# Side-chain swaps in a nanobody against a Lentzea helix-turn-helix protein

The target is a helix-turn-helix domain-containing protein from Lentzea.

Target sequence: MSTGGRNQLGTDLDELRLLAGLSYRELARRTGCARSTLHDALTGRRFPRLDTVLAIARACGGDITRWRLRWVAACRRSGAAHGRDDVDQTQLTGVV

Starting nanobody, numbered sequentially rather than by an antibody scheme: EVQLVESGGGLVQAGGSLRLSCAASGRSDSKIVTGWFRQAPGKERTFVARINWEDGNTYYADSVKGRFTISRDNAKNTVYLQMNSLKPEDTAIYYCAALVLRNSDSIAMYWGQGTQVTVSS

Predicted starting complex, target first:
Amino acid sequence: MSTGGRNQLGTDLDELRLLAGLSYRELARRTGCARSTLHDALTGRRFPRLDTVLAIARACGGDITRWRLRWVAACRRSGAAHGRDDVDQTQLTGVV
Amino acid sequence: EVQLVESGGGLVQAGGSLRLSCAASGRSDSKIVTGWFRQAPGKERTFVARINWEDGNTYYADSVKGRFTISRDNAKNTVYLQMNSLKPEDTAIYYCAALVLRNSDSIAMYWGQGTQVTVSS
């Protein structure tokens, strides 16, 4: 699901973290990422780097290959220069 | 694979109660966590509650503590969300989500289609 000014990839990762029961503190410890980096990524305010996404997914026990594919797909959507209709507000589900 | 089917949504008066169900089917002997998220119109999907399959530990969002209870029935492979003292702000589509350990090394996350809960004043 997309909302104004937020990317779905980050919010999907945060849902994984919440369901896995990891605090931001524990996630920072496991990933080596600064809390600010995690906050930016997981709130969907900034499109995260691939290495950040994979570090978070790995810490949560998620499938790295599938998160890489999701990153690629999200990157293509964020790179659309013109309002292409194949990217909409419909939730993205059924992965990893 | 795993399929999740939600049920129990509907229209209810403020102060009332509903019980949501999330039935899981498919290969499920490695379920780790099942939980609920909700999405109000025009808002982002937010966490509600989760239950750890192995030890039964529960965690709740602050907005629902004391009013909502998550539980499971291992025999039916089903997780419930008992929602009491419902308020209009609880109106949302409620989604079930589960973490399942697949083939030993990775966790897969599955989502249901959602069930509408509407609380009228």

All structures and outcomes here are computational predictions, not measurements, with each effect on binding judged from a model's rating of the interface.

1. The first mutant changes the nanobody's valine 33 to arginine in CDR1 and leucine 99 to phenylalanine in CDR3. Val33 rests against target Leu19, while Leu99 contacts target Leu16, Leu19 and Ala20. The pair scores far below the starting design, which remains the current lead. The model finds no reliable placement for the mutant. Added bulk or charge may disturb this nonpolar helical patch, but the two effects cannot be separated.

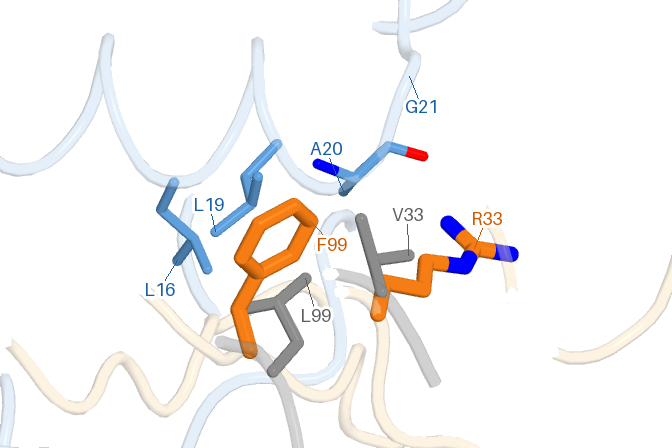
Valine 33 to arginine and leucine 99 to phenylalanine, overlaid on the lead's pose near target Leu16, Leu19 and Ala20, with old side chains gray, new ones orange and target residues blue. Throughout, dashed lines are the polar contacts of just the one model drawn; the text follows the consensus of the predictions, so the two can differ.

2. In CDR3, the swap is isoleucine 107 to valine. Ile107 lies against Gly61 in a target loop, and their backbones share a hydrogen bond. The change is computed to be unfavorable. No dependable binding geometry emerges. Valine has the same backbone groups, so the side chain may influence how this stretch of CDR3 sits against the loop.

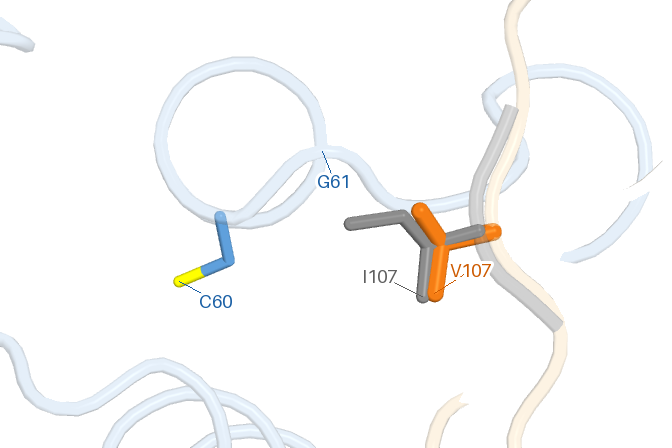
Isoleucine 107 to valine, beside target Cys60 and Gly61.

3. Changing isoleucine 107 to leucine keeps the size of the binder residue touching target Gly61 but moves its branch point outward. By the model, this mutant is much less likely to bind than the current lead. Its contacts are uncertain. Since the two residues are isomers, shape probably matters here more than hydrophobicity alone.

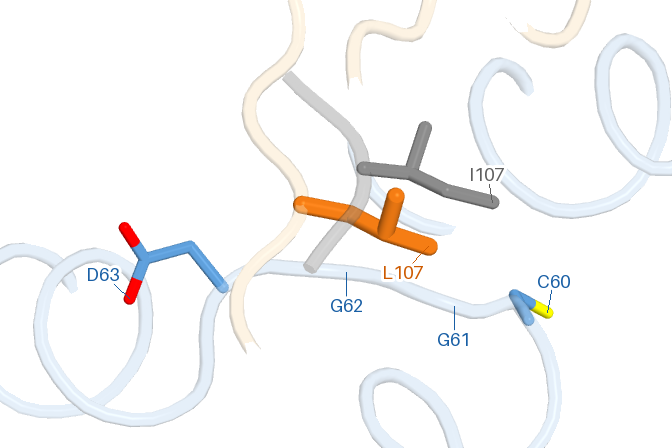
Isoleucine 107 to leucine, with target Cys60, Gly61, Gly62 and Asp63.

4. The swap of valine 33 to isoleucine adds one carbon to a CDR1 side chain that already meets target Leu19. The mutant scores below the current lead. The model cannot place it with confidence, and one possible reason is that the space beside target Leu19 leaves little room for a longer side chain.

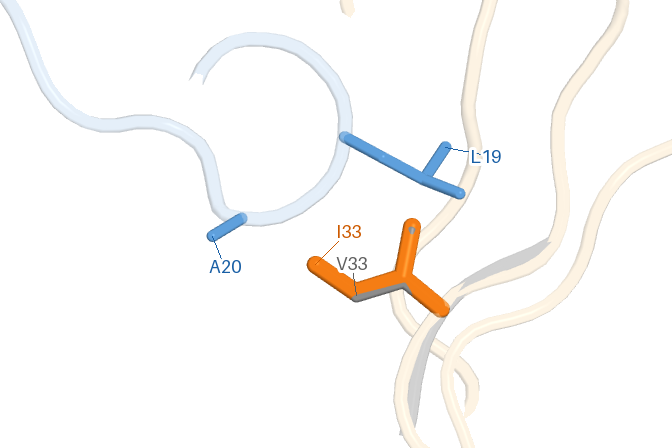
Valine 33 to isoleucine, overlaid on the lead's pose near target Leu19 and Ala20.

5. Also in CDR1, this mutant changes glycine 35 to proline. Gly35 only grazes target Leu19. The swap is computed to be strongly unfavorable, and no convincing complex results. Proline adds bulk, restricts the backbone and removes an amide hydrogen, any of which could distort the strand beneath the nanobody's binding face.

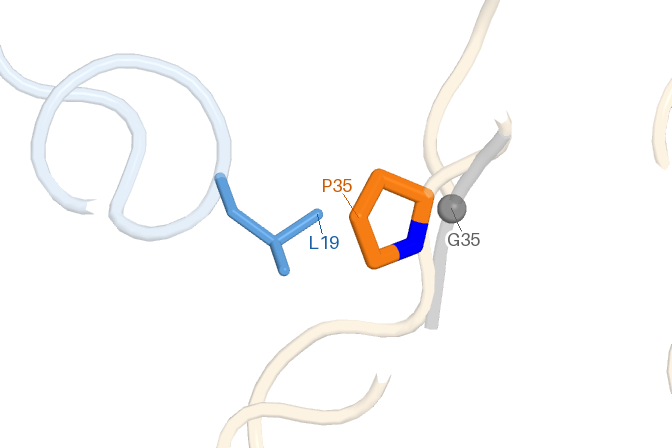
Glycine 35 to proline, superimposed on the lead's pose beside target Leu19.

6. The swap of asparagine 57 to aspartate puts a negative charge in CDR2, at a position with no consistent target contact. By the model, the mutant is less likely to bind than the current lead. Its placement is uncertain, and the contacts do not explain the loss.

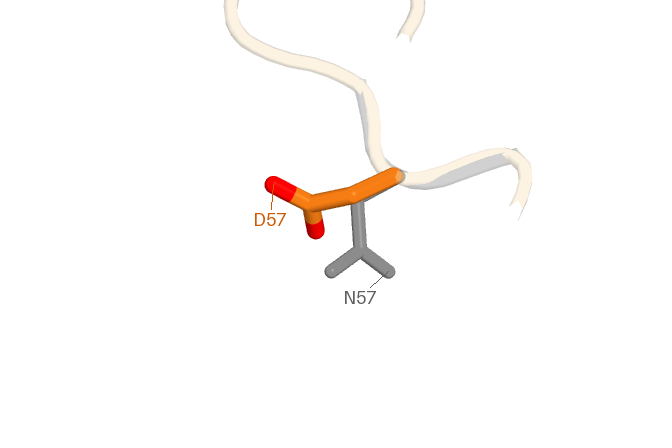
Asparagine 57 to aspartate, overlaid on the lead's pose, with no target residue near enough to draw.

7. Changing isoleucine 107 to phenylalanine brings an aromatic ring to the binder position that pairs with the backbone of target Gly61. This mutant scores below the current lead. It has no well-defined placement, and the ring may be hard to accommodate where two backbones approach so closely.

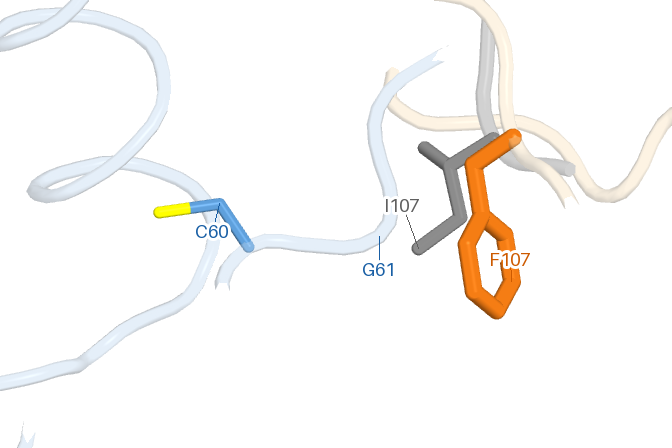
Isoleucine 107 to phenylalanine, next to target Cys60 and Gly61.

8. Two CDR3 swaps come together: isoleucine 107 to leucine and alanine 108 to valine. Ile107 touches target Gly61, whereas Ala108 has no regular partner. The combination is computed to be strongly unfavorable, with no trustworthy contacts to inspect. Leucine alone already scores far below the lead, so it may account for the loss, and valine does not rescue it.

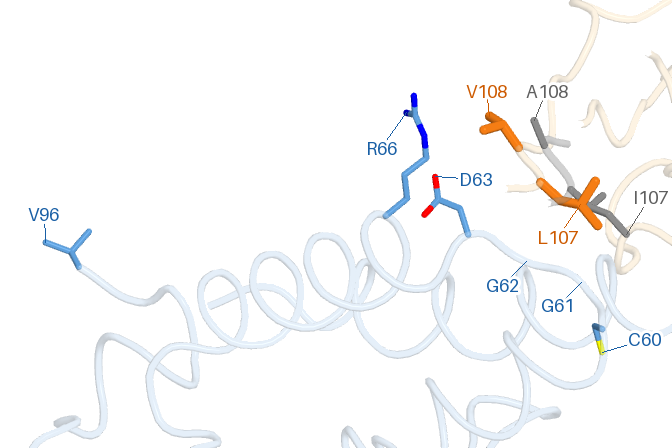
Isoleucine 107 to leucine and alanine 108 to valine, near target Gly61, Asp63 and Arg66.

9. At the base of CDR3, the swap is alanine 97 to valine. Ala97 makes only glancing contact with target Leu19. The mutant scores far below the current lead, and the model settles on no clear binding mode. Valine's extra methyl groups may crowd either the target leucine or the binder residues around it.

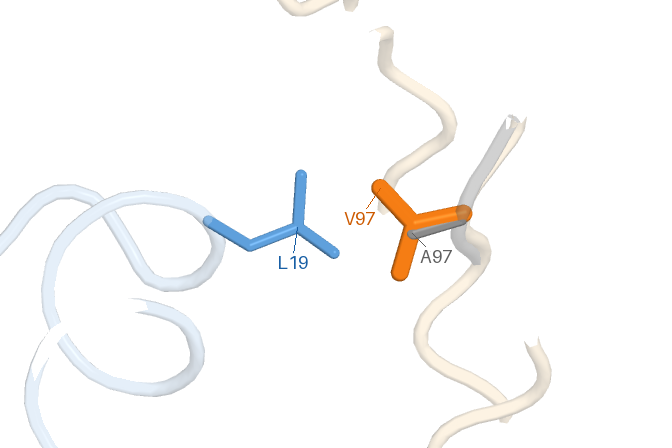
Alanine 97 to valine, laid over the lead's pose beside target Leu19.

10. This mutant changes the binder's glycine 35 to methionine and leucine 99 to methionine. Gly35 brushes target Leu19, and Leu99 spans target Leu16, Leu19 and Ala20. By the model, binding becomes much less likely. The complex is poorly defined. A long side chain replacing glycine could overfill the site, or a flexible one could stand in poorly for leucine, but neither swap is tested alone.

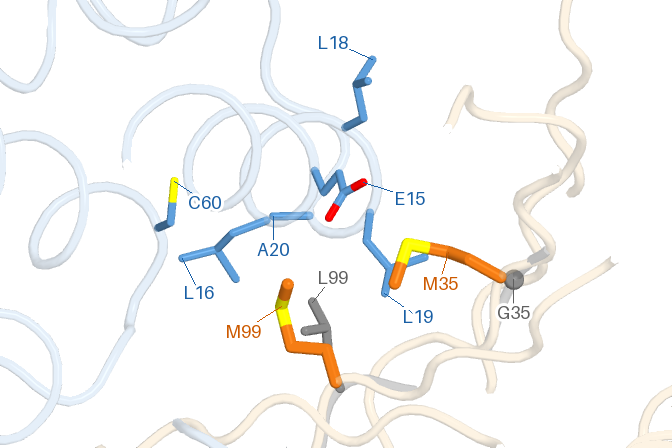
Glycine 35 to methionine and leucine 99 to methionine, overlaid on the lead's pose near target Glu15, Leu16, Leu18, Leu19 and Ala20.

11. The swap of leucine 99 to isoleucine reshapes the CDR3 side chain lying on target Leu16, Leu19 and Ala20. It is computed to be strongly unfavorable, so the starting design is still the current lead. No reliable arrangement is predicted. Branching closer to the backbone may prevent a snug fit against this helix.

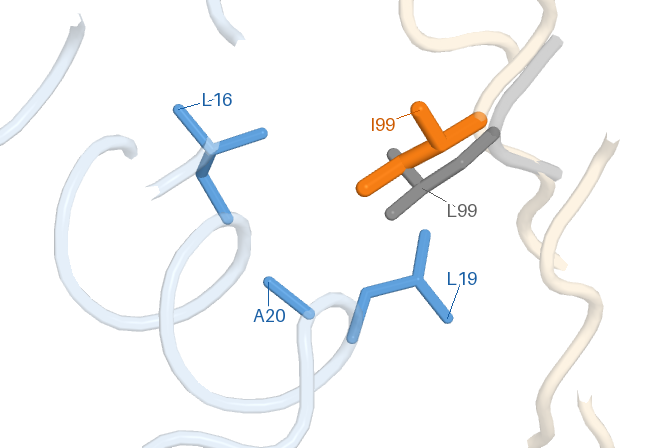
Leucine 99 to isoleucine, facing target Leu16, Leu19 and Ala20.

12. In CDR3, this mutant combines arginine 102 to isoleucine with alanine 108 to glutamate. Neither original residue touches the target consistently. The mutant scores above the current lead, and both swaps are carried forward. Glu108 lies against target Arg66 and forms a salt bridge with it, although it also approaches the like-charged target Asp63. Ile102 has no stable partner, and binder Ser106 loses its contact with that aspartate. The salt bridge is a plausible source of the gain, but removing the positive charge at 102 could also contribute.

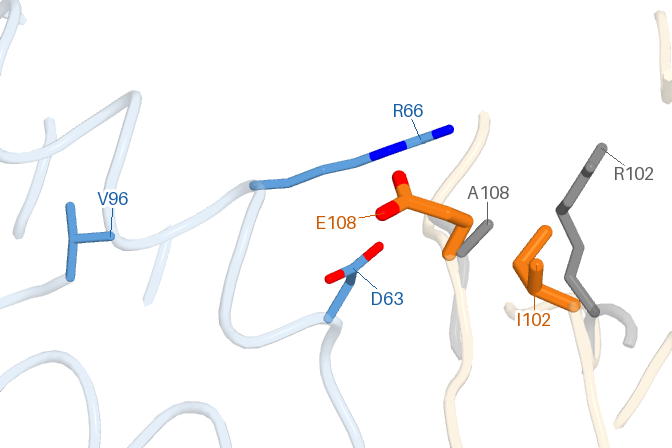
Arginine 102 to isoleucine and alanine 108 to glutamate, with target Asp63, Arg66 and Val96.

13. Changing isoleucine 107 to glycine removes the side chain from the binder residue that touches and hydrogen-bonds to target Gly61. The swap is computed to be favorable, and the mutant becomes the current lead. Gly107 makes backbone hydrogen bonds with both Gly61 and Asp63 of the target, and binder Ser106 gains a hydrogen bond to the latter. Elsewhere, binder Leu99 gains contact with target Leu16 while leaving Leu19 and Ala20, and binder Arg50 trades a hydrogen bond to the target's Leu18 backbone for contact with Gly21. Glycine's small size and flexibility probably let the loops pair more closely than the larger residues tried here allow, though those were tested in the starting design.

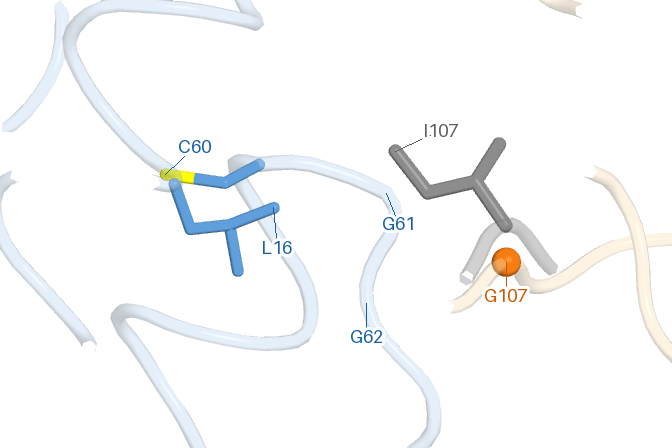
Isoleucine 107 to glycine, among target Leu16, Cys60, Gly61 and Gly62.

14. The swap of glutamate 108 to aspartate shortens the binder's side chain while keeping its charge. In the current lead, Glu108 rests against target Arg66 and forms salt bridges with target Arg66 and Arg70. By the model, the mutant is more likely to bind, and it takes over as the lead. Asp108 keeps the same partners, so the contacts alone do not explain the gain. A shorter side chain may give up less freedom when held by the arginines.

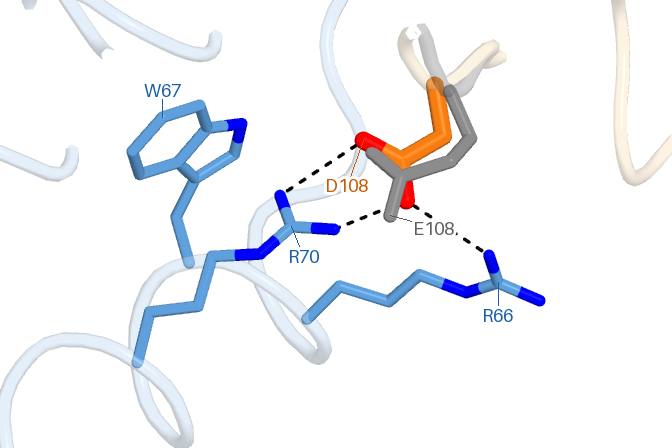
Glutamate 108 to aspartate, beside target Arg66, Trp67 and Arg70.

15. This mutant changes tyrosine 110 to proline in CDR3, where Tyr110 only skims target Arg66. It scores far below the current lead and is set aside. Pro110 has no lasting target contact. Other interactions present in the lead also vanish: binder Ile102 leaves target Asp63 and Arg66, and binder Asn103 loses its hydrogen bond to Asp63. These losses suggest that adding proline, or removing the aromatic ring, alters the shape of the wider loop.

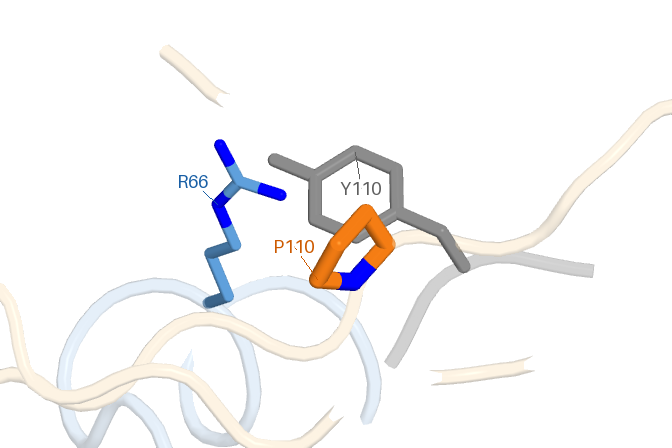
Tyrosine 110 to proline, near target Arg66.

16. Here valine 33 to isoleucine is paired with aspartate 108 to alanine. Binder Val33 touches target Leu19, and binder Asp108 forms salt bridges with target Arg66 and Arg70. The pair is computed to be strongly unfavorable and is not kept. Ile33 still meets target Leu19, but Ala108 engages neither arginine. Binder Ile102 and Asn103 lose their target contacts, although Leu99 regains target Leu19 and Ala20. Losing the salt bridges probably loosens CDR3, but Ile33 is unfavorable by itself in the starting design and may share the blame.

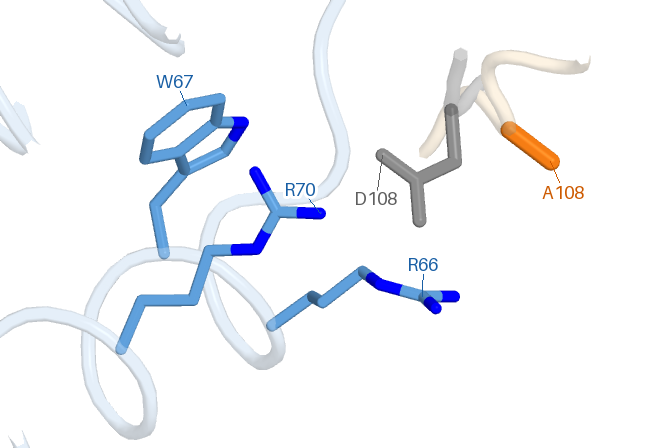
Aspartate 108 to alanine, with target Arg66, Trp67 and Arg70.

17. The swap of alanine 97 to isoleucine enlarges a CDR3 residue that lightly touches target Leu19. The mutant scores far below the current lead, which stays unchanged. Its position on the target is unresolved. As with valine here, a branched side chain seems to need more room than the site offers.

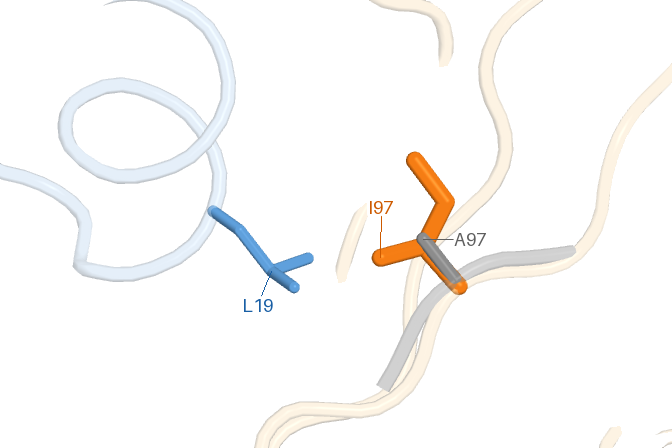
Alanine 97 to isoleucine, overlaid on the lead's pose beside target Leu19.

The best design overall is mutant 14, which scores far above the start and has a confidently predicted interface. It carries arginine 102 to isoleucine, isoleucine 107 to glycine and alanine 108 to aspartate.

Final nanobody: EVQLVESGGGLVQAGGSLRLSCAASGRSDSKIVTGWFRQAPGKERTFVARINWEDGNTYYADSVKGRFTISRDNAKNTVYLQMNSLKPEDTAIYYCAALVLINSDSGDMYWGQGTQVTVSS

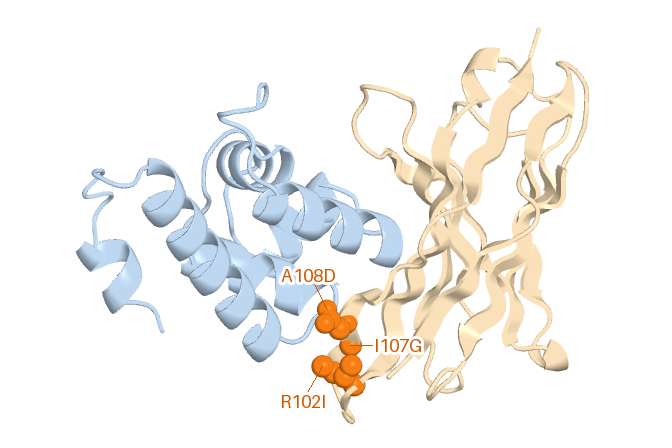
The whole final complex, with the target pale blue, the binder pale orange and the side chains that differ from the start as orange spheres.

Against this target, the predictions favor a closely fitted nonpolar surface over the helical residues Leu16, Leu18 and Leu19. The binder supplies it with Val33, Phe37, Phe47, Leu99 and Met109, while its Arg50 hydrogen-bonds to the backbone of target Leu18 in the final complex. Complementary charges border the patch: binder Glu44 pairs with target Arg6, and binder Arg45 with target Glu15, which also touches binder Trp111. Among these binder positions only 33 and 99 are varied, so the roles of the others rest on modelled contacts alone.

Along the target's Gly61 to Asp63 loop, the predictions favor glycine at binder position 107 for backbone pairing, supported by hydrogen bonds from the binder's polar Asn103 and Ser106 and by contact from its Ile102. They also favor an acidic side chain at 108, preferably aspartate, facing target Arg66 and Arg70. They disfavor larger side chains at binder positions 33 and 97, isoleucine at 99, bulk at 107, aspartate at 57, and proline at 35 or 110.